The target is a bacterial GYD domain-containing protein: MKWSVSVVAEGDRETTLDEIVALADAVATMSGIASGYGSMSYGAQMVIEAISADAAVEIAVPAFIQAAATANLPSWPVTRAEVIGEEQDMLDEE

The starting nanobody, numbered sequentially along its chain: DVQLVESGGGLVQPGGSLRLSCAASGRTFSIKAMGWFRQAPGKEREFIGAIFVRLGGTYYALSEKGRFTISRDNSKNTLYLQMNSLRPEDTAVYYCAADRRYYISKRGDYAYWGQGTLVTVSS

Predicted complex (target, then binder):
Amino acid sequence: MKWSVSVVAEGDRETTLDEIVALADAVATMSGIASGYGSMSYGAQMVIEAISADAAVEIAVPAFIQAAATANLPSWPVTRAEVIGEEQDMLDEE
Amino acid sequence: DVQLVESGGGLVQPGGSLRLSCAASGRTFSIKAMGWFRQAPGKEREFIGAIFVRLGGTYYALSEKGRFTISRDNSKNTLYLQMNSLRPEDTAVYYCAADRRYYISKRGDYAYWGQGTLVTVSS
Repeated sequence: MKWSVSVVAEGDRETTLDEIVALADAVATMSGIASGYGSMSYGAQMVIEAISADAAVEIAVPAFIQAAATANLPSWPVTRAEVIGEEQDMLDEE
Repeated sequence: DVQLVESGGGLVQPGGSLRLSCAASGRTFSIKAMGWFRQAPGKEREFIGAIFVRLGGTYYALSEKGRFTISRDNSKNTLYLQMNSLRPEDTAVYYCAADRRYYISKRGDYAYWGQGTLVTVSS
């Protein structure tokens, strides 16, 4: 099953556009989008393949942390993670 | 359901240390986040810090100066708050909170709360 998972980290300054663009590039392999420009946070929505919603979050959070590190964002703690949608694992030919 | 019971509160002199415990019981496998709050008389409830219980990673309020440490014993379903270098302004009722979401709420939007344990710091 595929899950759309939102993860947010919060810090003590506003994020820059360059930071959000770099994060977007880092999560693109998970069909991810990034957000948080001009806020005290950065976040991503990612598509995660997992057997359950809980498993999806447990995969998504470490992947998000690694993506943020790859993008040279500050190491801010994750404060929110949630499944924001379920995408069925559908085969197009079927 | 989930029940939280705090313990370890008491009277301590300024500069002392105290370790609070929060024992979780019931359907604890569903708990994703746990945190500590405190409320001094006549003041609003104040966020201390929180943890995602299985993922790890601890978030502390910006006002903390490294005197408080949150930890968890997975084998006992127990959350700890180690408080060092205590001051009279740390006097408060300390509360444990928990939630089934991966969400750290500084405002205290948690589903489960303990009854609190009183800490008094006085010379």

Every structure and binding outcome described here is computed rather than measured.

Problem: Does the binder mutation K32R strengthen or weaken the predicted complex?

Solution: It weakens it greatly in the prediction. In CDR1, K32 forms a salt bridge with the target's D54, but the mutant finds no reliable pose. Arginine keeps the positive charge, so its longer reach or broader tip may be the obstacle.

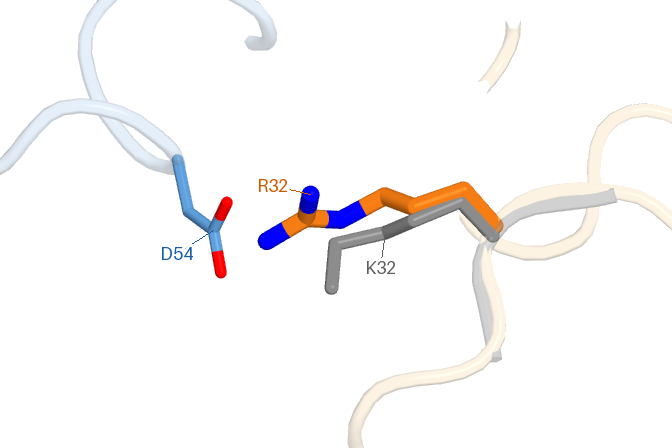
K32R overlaid on the earlier pose near target D54, with the old side chain gray, the new one orange and the target blue. These views use one predicted model apiece and draw its polar contacts as dashes; some don't hold up in repeat predictions, and the text doesn't count them.

Problem: Which is predicted to bind more tightly, the I104L mutant or the best design so far?

Solution: The best design so far, by a wide predicted margin. I104 in CDR3 rests against target T79, and their backbones share a hydrogen bond. With leucine, the binder cannot be placed confidently. The two side chains are isomers, which suggests that shape matters here.

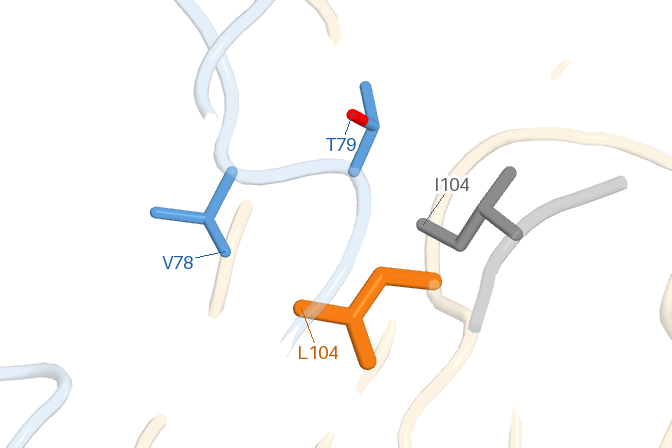
I104L beside target V78 and T79.

Problem: Would L55K be a step backward for this binder?

Solution: Yes, predicted binding worsens sharply. L55 in CDR2 lies against the target's helical residues E58 and V61. Lysine could in principle pair with that glutamate, yet no convincing complex emerges, so the spot probably needs nonpolar packing.

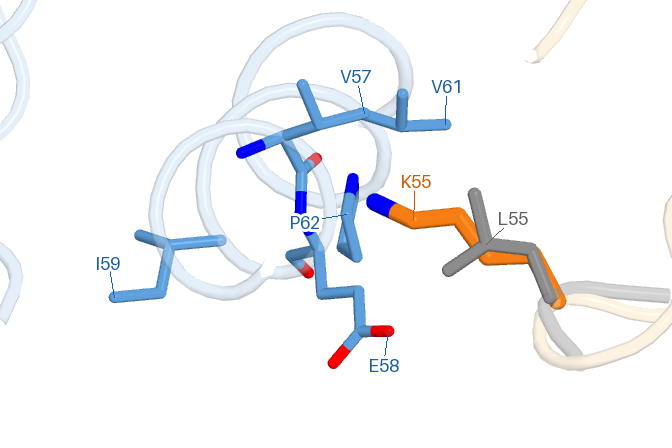
L55K overlaid on the earlier pose, with target V57, E58 and V61.

Problem: How should the F52M mutant rank against the best design so far?

Solution: Above it in predicted binding, so F52M is carried forward. F52 in CDR2 touches target V78 and T79. Methionine keeps both and also reaches R80, while binder L62 gains a contact with target D12. A flexible chain may follow this surface better than a rigid ring.

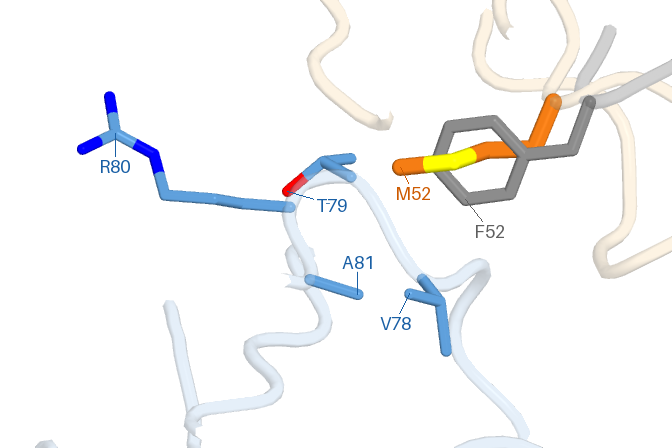
F52M with target V78, T79, R80 and A81.

Problem: What is the verdict on T58P?

Solution: Neutral in the prediction, and the mutation is not kept. Threonine and proline at this CDR2 position both merely graze target P77, which may explain the tolerance. Binder Y59 gains a hydrogen bond to target E10, without evident benefit.

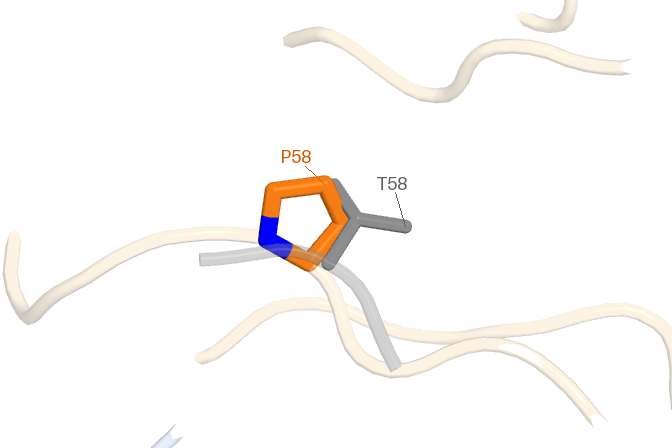
T58P, with no target residue close enough to be drawn.

Problem: Does M52Q strengthen or weaken the modelled complex?

Solution: It is predicted to weaken it severely. M52 lies along target V78, T79 and R80, whereas glutamine leaves the binder without a dependable pose. The side chains are similar in length, so the polar amide is the likely difficulty.

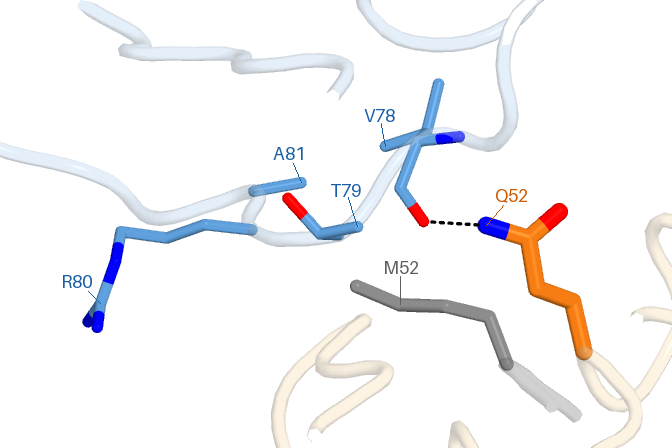
M52Q alongside target V78 through A81.

Problem: Compare the Y103N mutant with the best design so far: which is expected to bind more tightly?

Solution: The prediction favors the mutant, and Y103N joins F52M. Both tyrosine and asparagine at this CDR3 position lean on target R80. Next door, binder Y102 gains a hydrogen bond to target D54. Meanwhile, binder M52 and L62 lose their contacts with target V78 and D12, and binder K106 loses its salt bridge to target E10. The smaller residue may let the loop settle in a way that outweighs those losses.

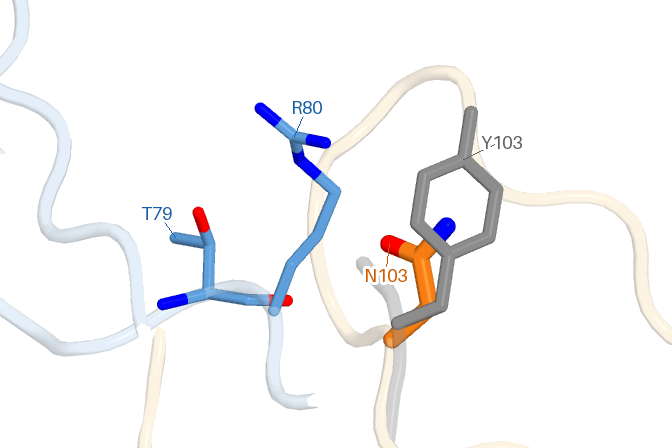
Y103N next to target T79 and R80.

Problem: Would Y59L set this binder back?

Solution: Yes, computed binding is far worse. Leucine still meets target P77 and T79, as tyrosine does from CDR2, and binder M52 and K106 recover their contacts with target V78 and E10. However, binder Y102 loses its hydrogen bond to target D54, and binder N103 leaves target R80. The aromatic ring may help seat the binder at an angle that suits CDR3.

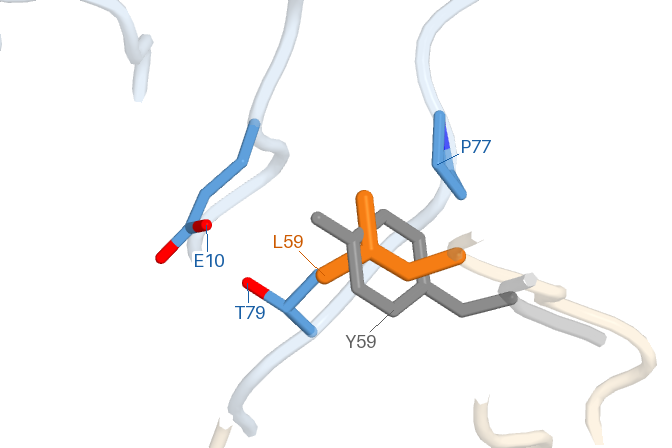
Y59L with target E10, P77 and T79.

Problem: Where does the L55I mutant rank against the best design so far?

Solution: Below it in predicted binding. Isoleucine retains the contacts with target E58 and V61, and binder M52 regains target V78. The contacts alone do not explain the decline.

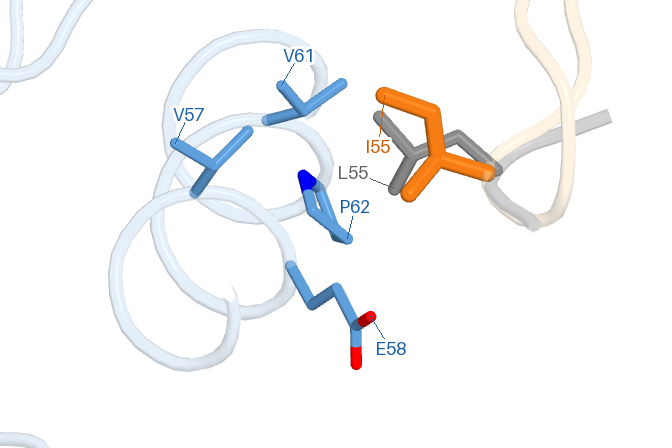
L55I facing target V57, E58, V61 and P62.

Problem: What is the verdict on M52H?

Solution: Strongly detrimental in the model. Histidine touches target V78 where methionine touches T79. Binder Y102 picks up packing and a hydrogen bond with target E58, but gives up its hydrogen bonds to target D54 and the A81 backbone. Binder L62 also regains target D12. The stiff, polar ring may disturb the backbone pairing more than these gains can repay.

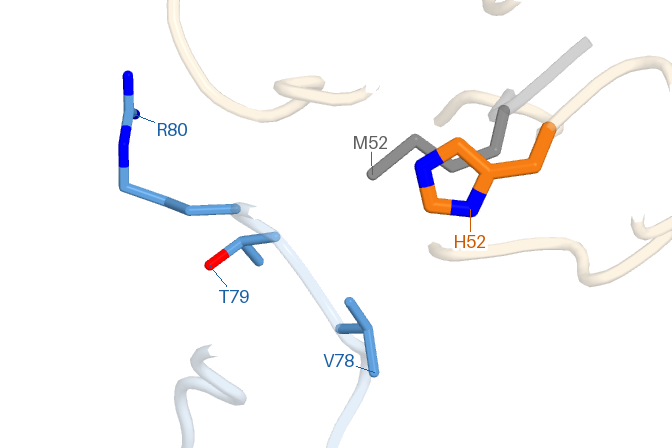
M52H near target V78, T79 and R80.

Problem: Does R54T strengthen or weaken the predicted complex?

Solution: It weakens it markedly in the model. The binder's R54, in CDR2, forms a salt bridge with the target's E58. Short, uncharged threonine only brushes that glutamate. Losing the charge pair is the likely cost, and the renewed contact between binder M52 and target V78 does not offset it.

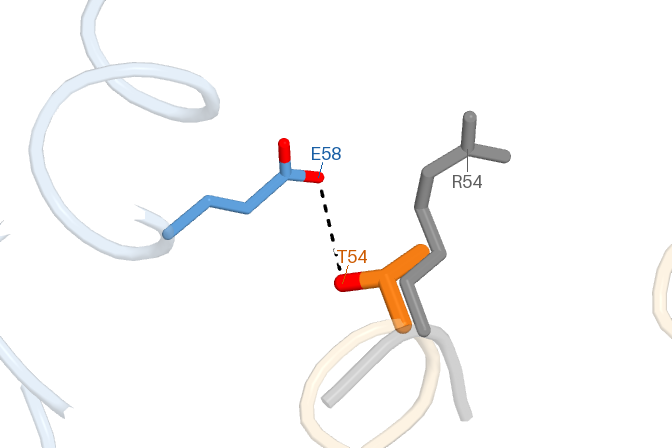
R54T opposite target E58.

Problem: Which should bind more tightly in the model, the I104W mutant or the best design so far?

Solution: The best design so far is predicted to be much tighter. Tryptophan keeps the backbone hydrogen bond to target T79 and spreads across V78 through A81. But the binder shifts, and its M52 loses target T79. The bulky ring appears to gain contact at the expense of the surrounding fit.

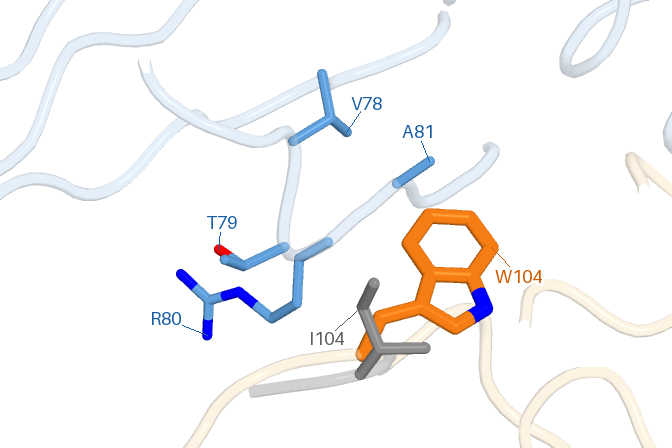
I104W alongside target V78 through A81.

Problem: Would Y102R be a step backward?

Solution: Yes, a large one in predicted binding. Y102 nestles against target V57 and A81, hydrogen-bonds to D54 and pairs with the backbone of A81. The arginine mutant has no credible docking position. Despite the nearby acid, a charged chain seems a poor substitute for a ring against these nonpolar residues.

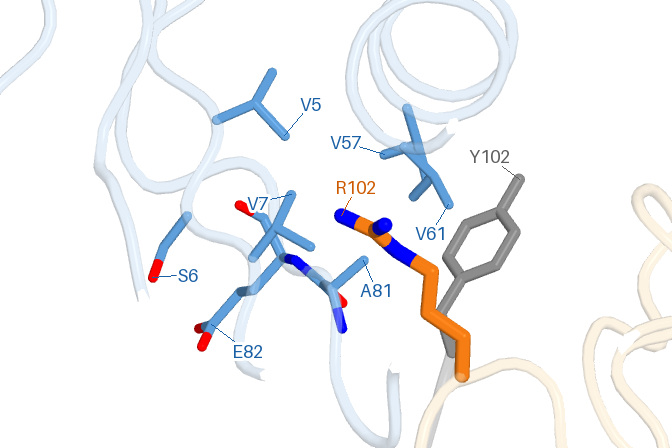
Y102R overlaid on the earlier pose, among target residues including V57, V61 and A81.

Problem: How should the I104T mutant rank against the best design so far?

Solution: Far below it in the prediction. Isoleucine packs and pairs with target T79, while threonine leaves the pose uncertain. Threonine shares isoleucine's branching near the backbone but is smaller and polar. Taken with leucine and tryptophan, this suggests that shape, size and nonpolar character all count here.

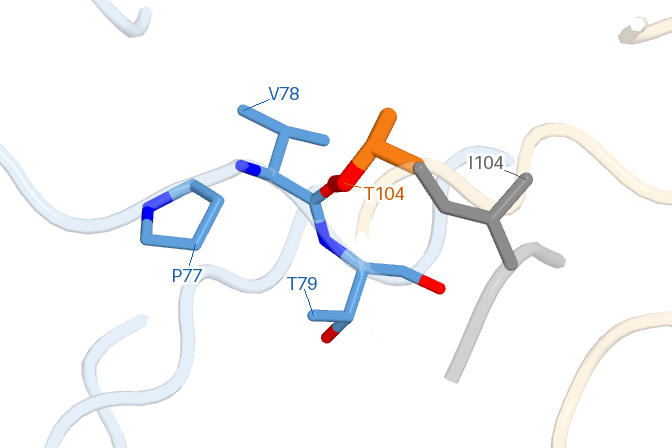
I104T with target P77, V78 and T79.

Problem: What is the verdict on L55Y?

Solution: Highly detrimental to predicted binding. Leucine's fit against target E58 and V61 gives way to a complex that cannot be modelled with confidence. A large ring may not fit against this helix.

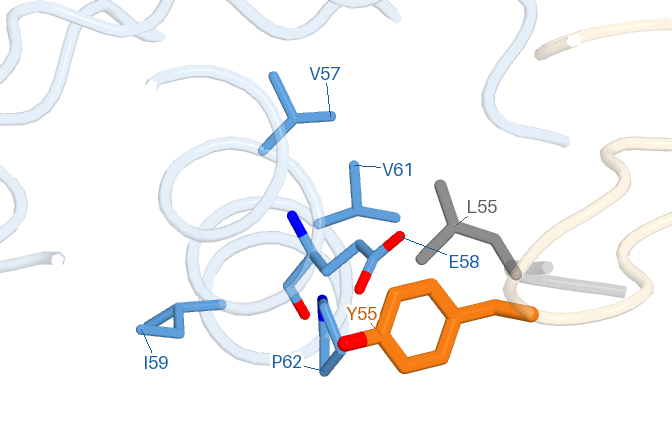
L55Y overlaid on the earlier pose, near target E58, V61 and P62.

Problem: Does R54L strengthen or weaken the computed complex?

Solution: It is expected to weaken it greatly. The salt bridge to target E58 disappears, leucine finds no lasting contact, and the binder moves. Since polar threonine and nonpolar leucine both fare badly, arginine's charge and reach probably matter.

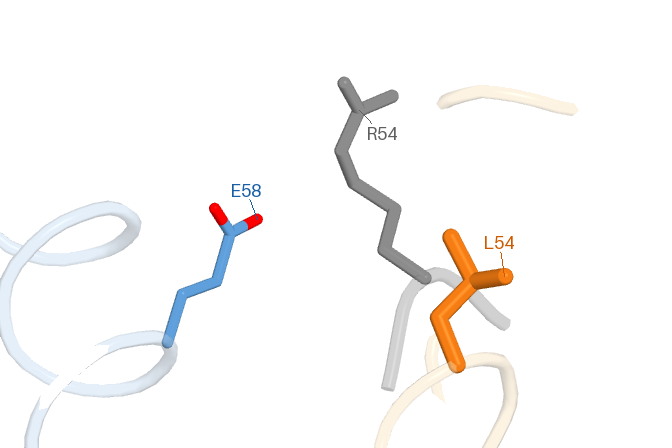
R54L beside target E58.

Problem: Compare the N103T mutant with the best design so far: which has the tighter predicted binding?

Solution: The best design so far leads by a large computed margin. Asparagine rests on target R80, whereas threonine only skims T79 and R80. The pose changes, and binder Y102 loses its hydrogen bond to target D54. Being small and polar is apparently not enough at this position.

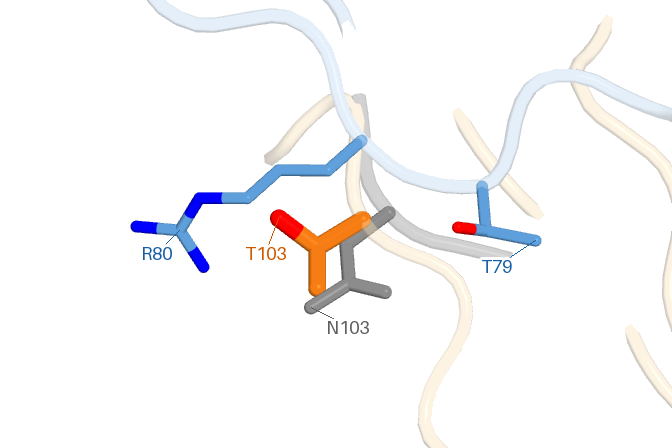
N103T near target T79 and R80.

Problem: Would M52Q be a step backward with Y103N now in place?

Solution: Yes, predicted binding again falls steeply. Methionine here sits against target T79, and glutamine once more yields no trustworthy pose. The same result in both backgrounds supports a need for a nonpolar side chain.

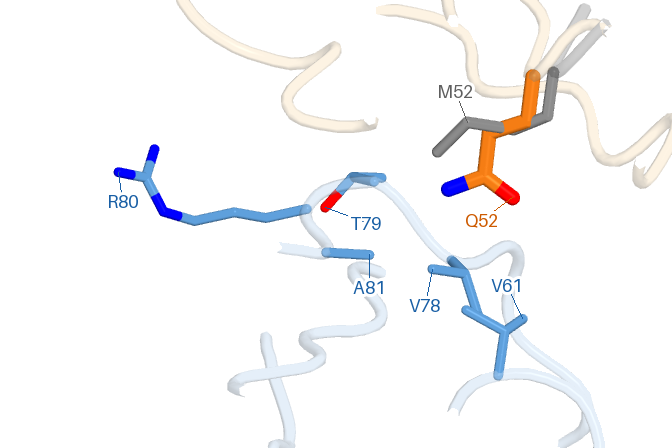
M52Q with target V61 and V78 through A81.

The best design overall is F52M/Y103N. It ranks far above the start in predicted binding, and its interface is modelled with moderate confidence.

Its sequence: DVQLVESGGGLVQPGGSLRLSCAASGRTFSIKAMGWFRQAPGKEREFIGAIMVRLGGTYYALSEKGRFTISRDNSKNTLYLQMNSLRPEDTAVYYCAADRRYNISKRGDYAYWGQGTLVTVSS

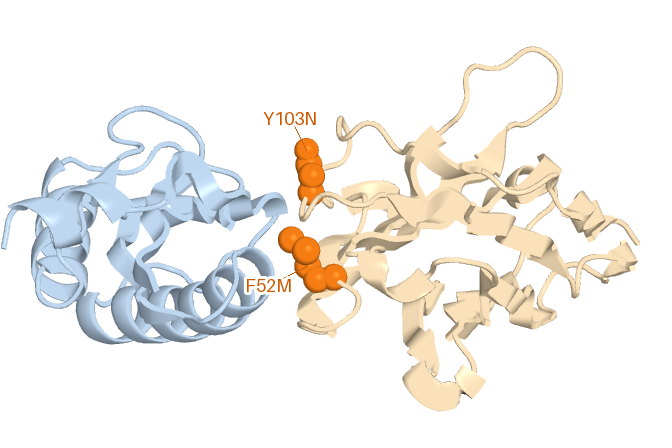
The whole complex, with the target pale blue, the binder pale orange and the F52M/Y103N side chains as orange spheres.

Against this target, the predictions favor a binder whose CDR3 pairs backbone to backbone with a strand, through binder I104 with target T79 and binder Y102 with target A81. Isoleucine is preferred at binder position 104, and tyrosine at 102 offers both a ring for target V57 and a hydrogen bond to target D54. Between them, asparagine at 103 serves better than tyrosine or threonine. In CDR2, flexible, nonpolar M52 and aromatic Y59 add packing around target T79.

On the target's helix, the predictions favor two charge pairs, binder K32 with target D54 and binder R54 with target E58, along with binder L55 against target E58 and V61. Binder position 58 tolerates proline, and the salt bridge from binder K106 appears dispensable.

They disfavor polar replacements at binder positions 52, 55 and 104, large rings at 55 and 104, and loss of the charge at 54. Even conservative swaps such as K32R, L55I and I104L carry a predicted cost, and extra contacts seem to help little when they displace the rest of the interface.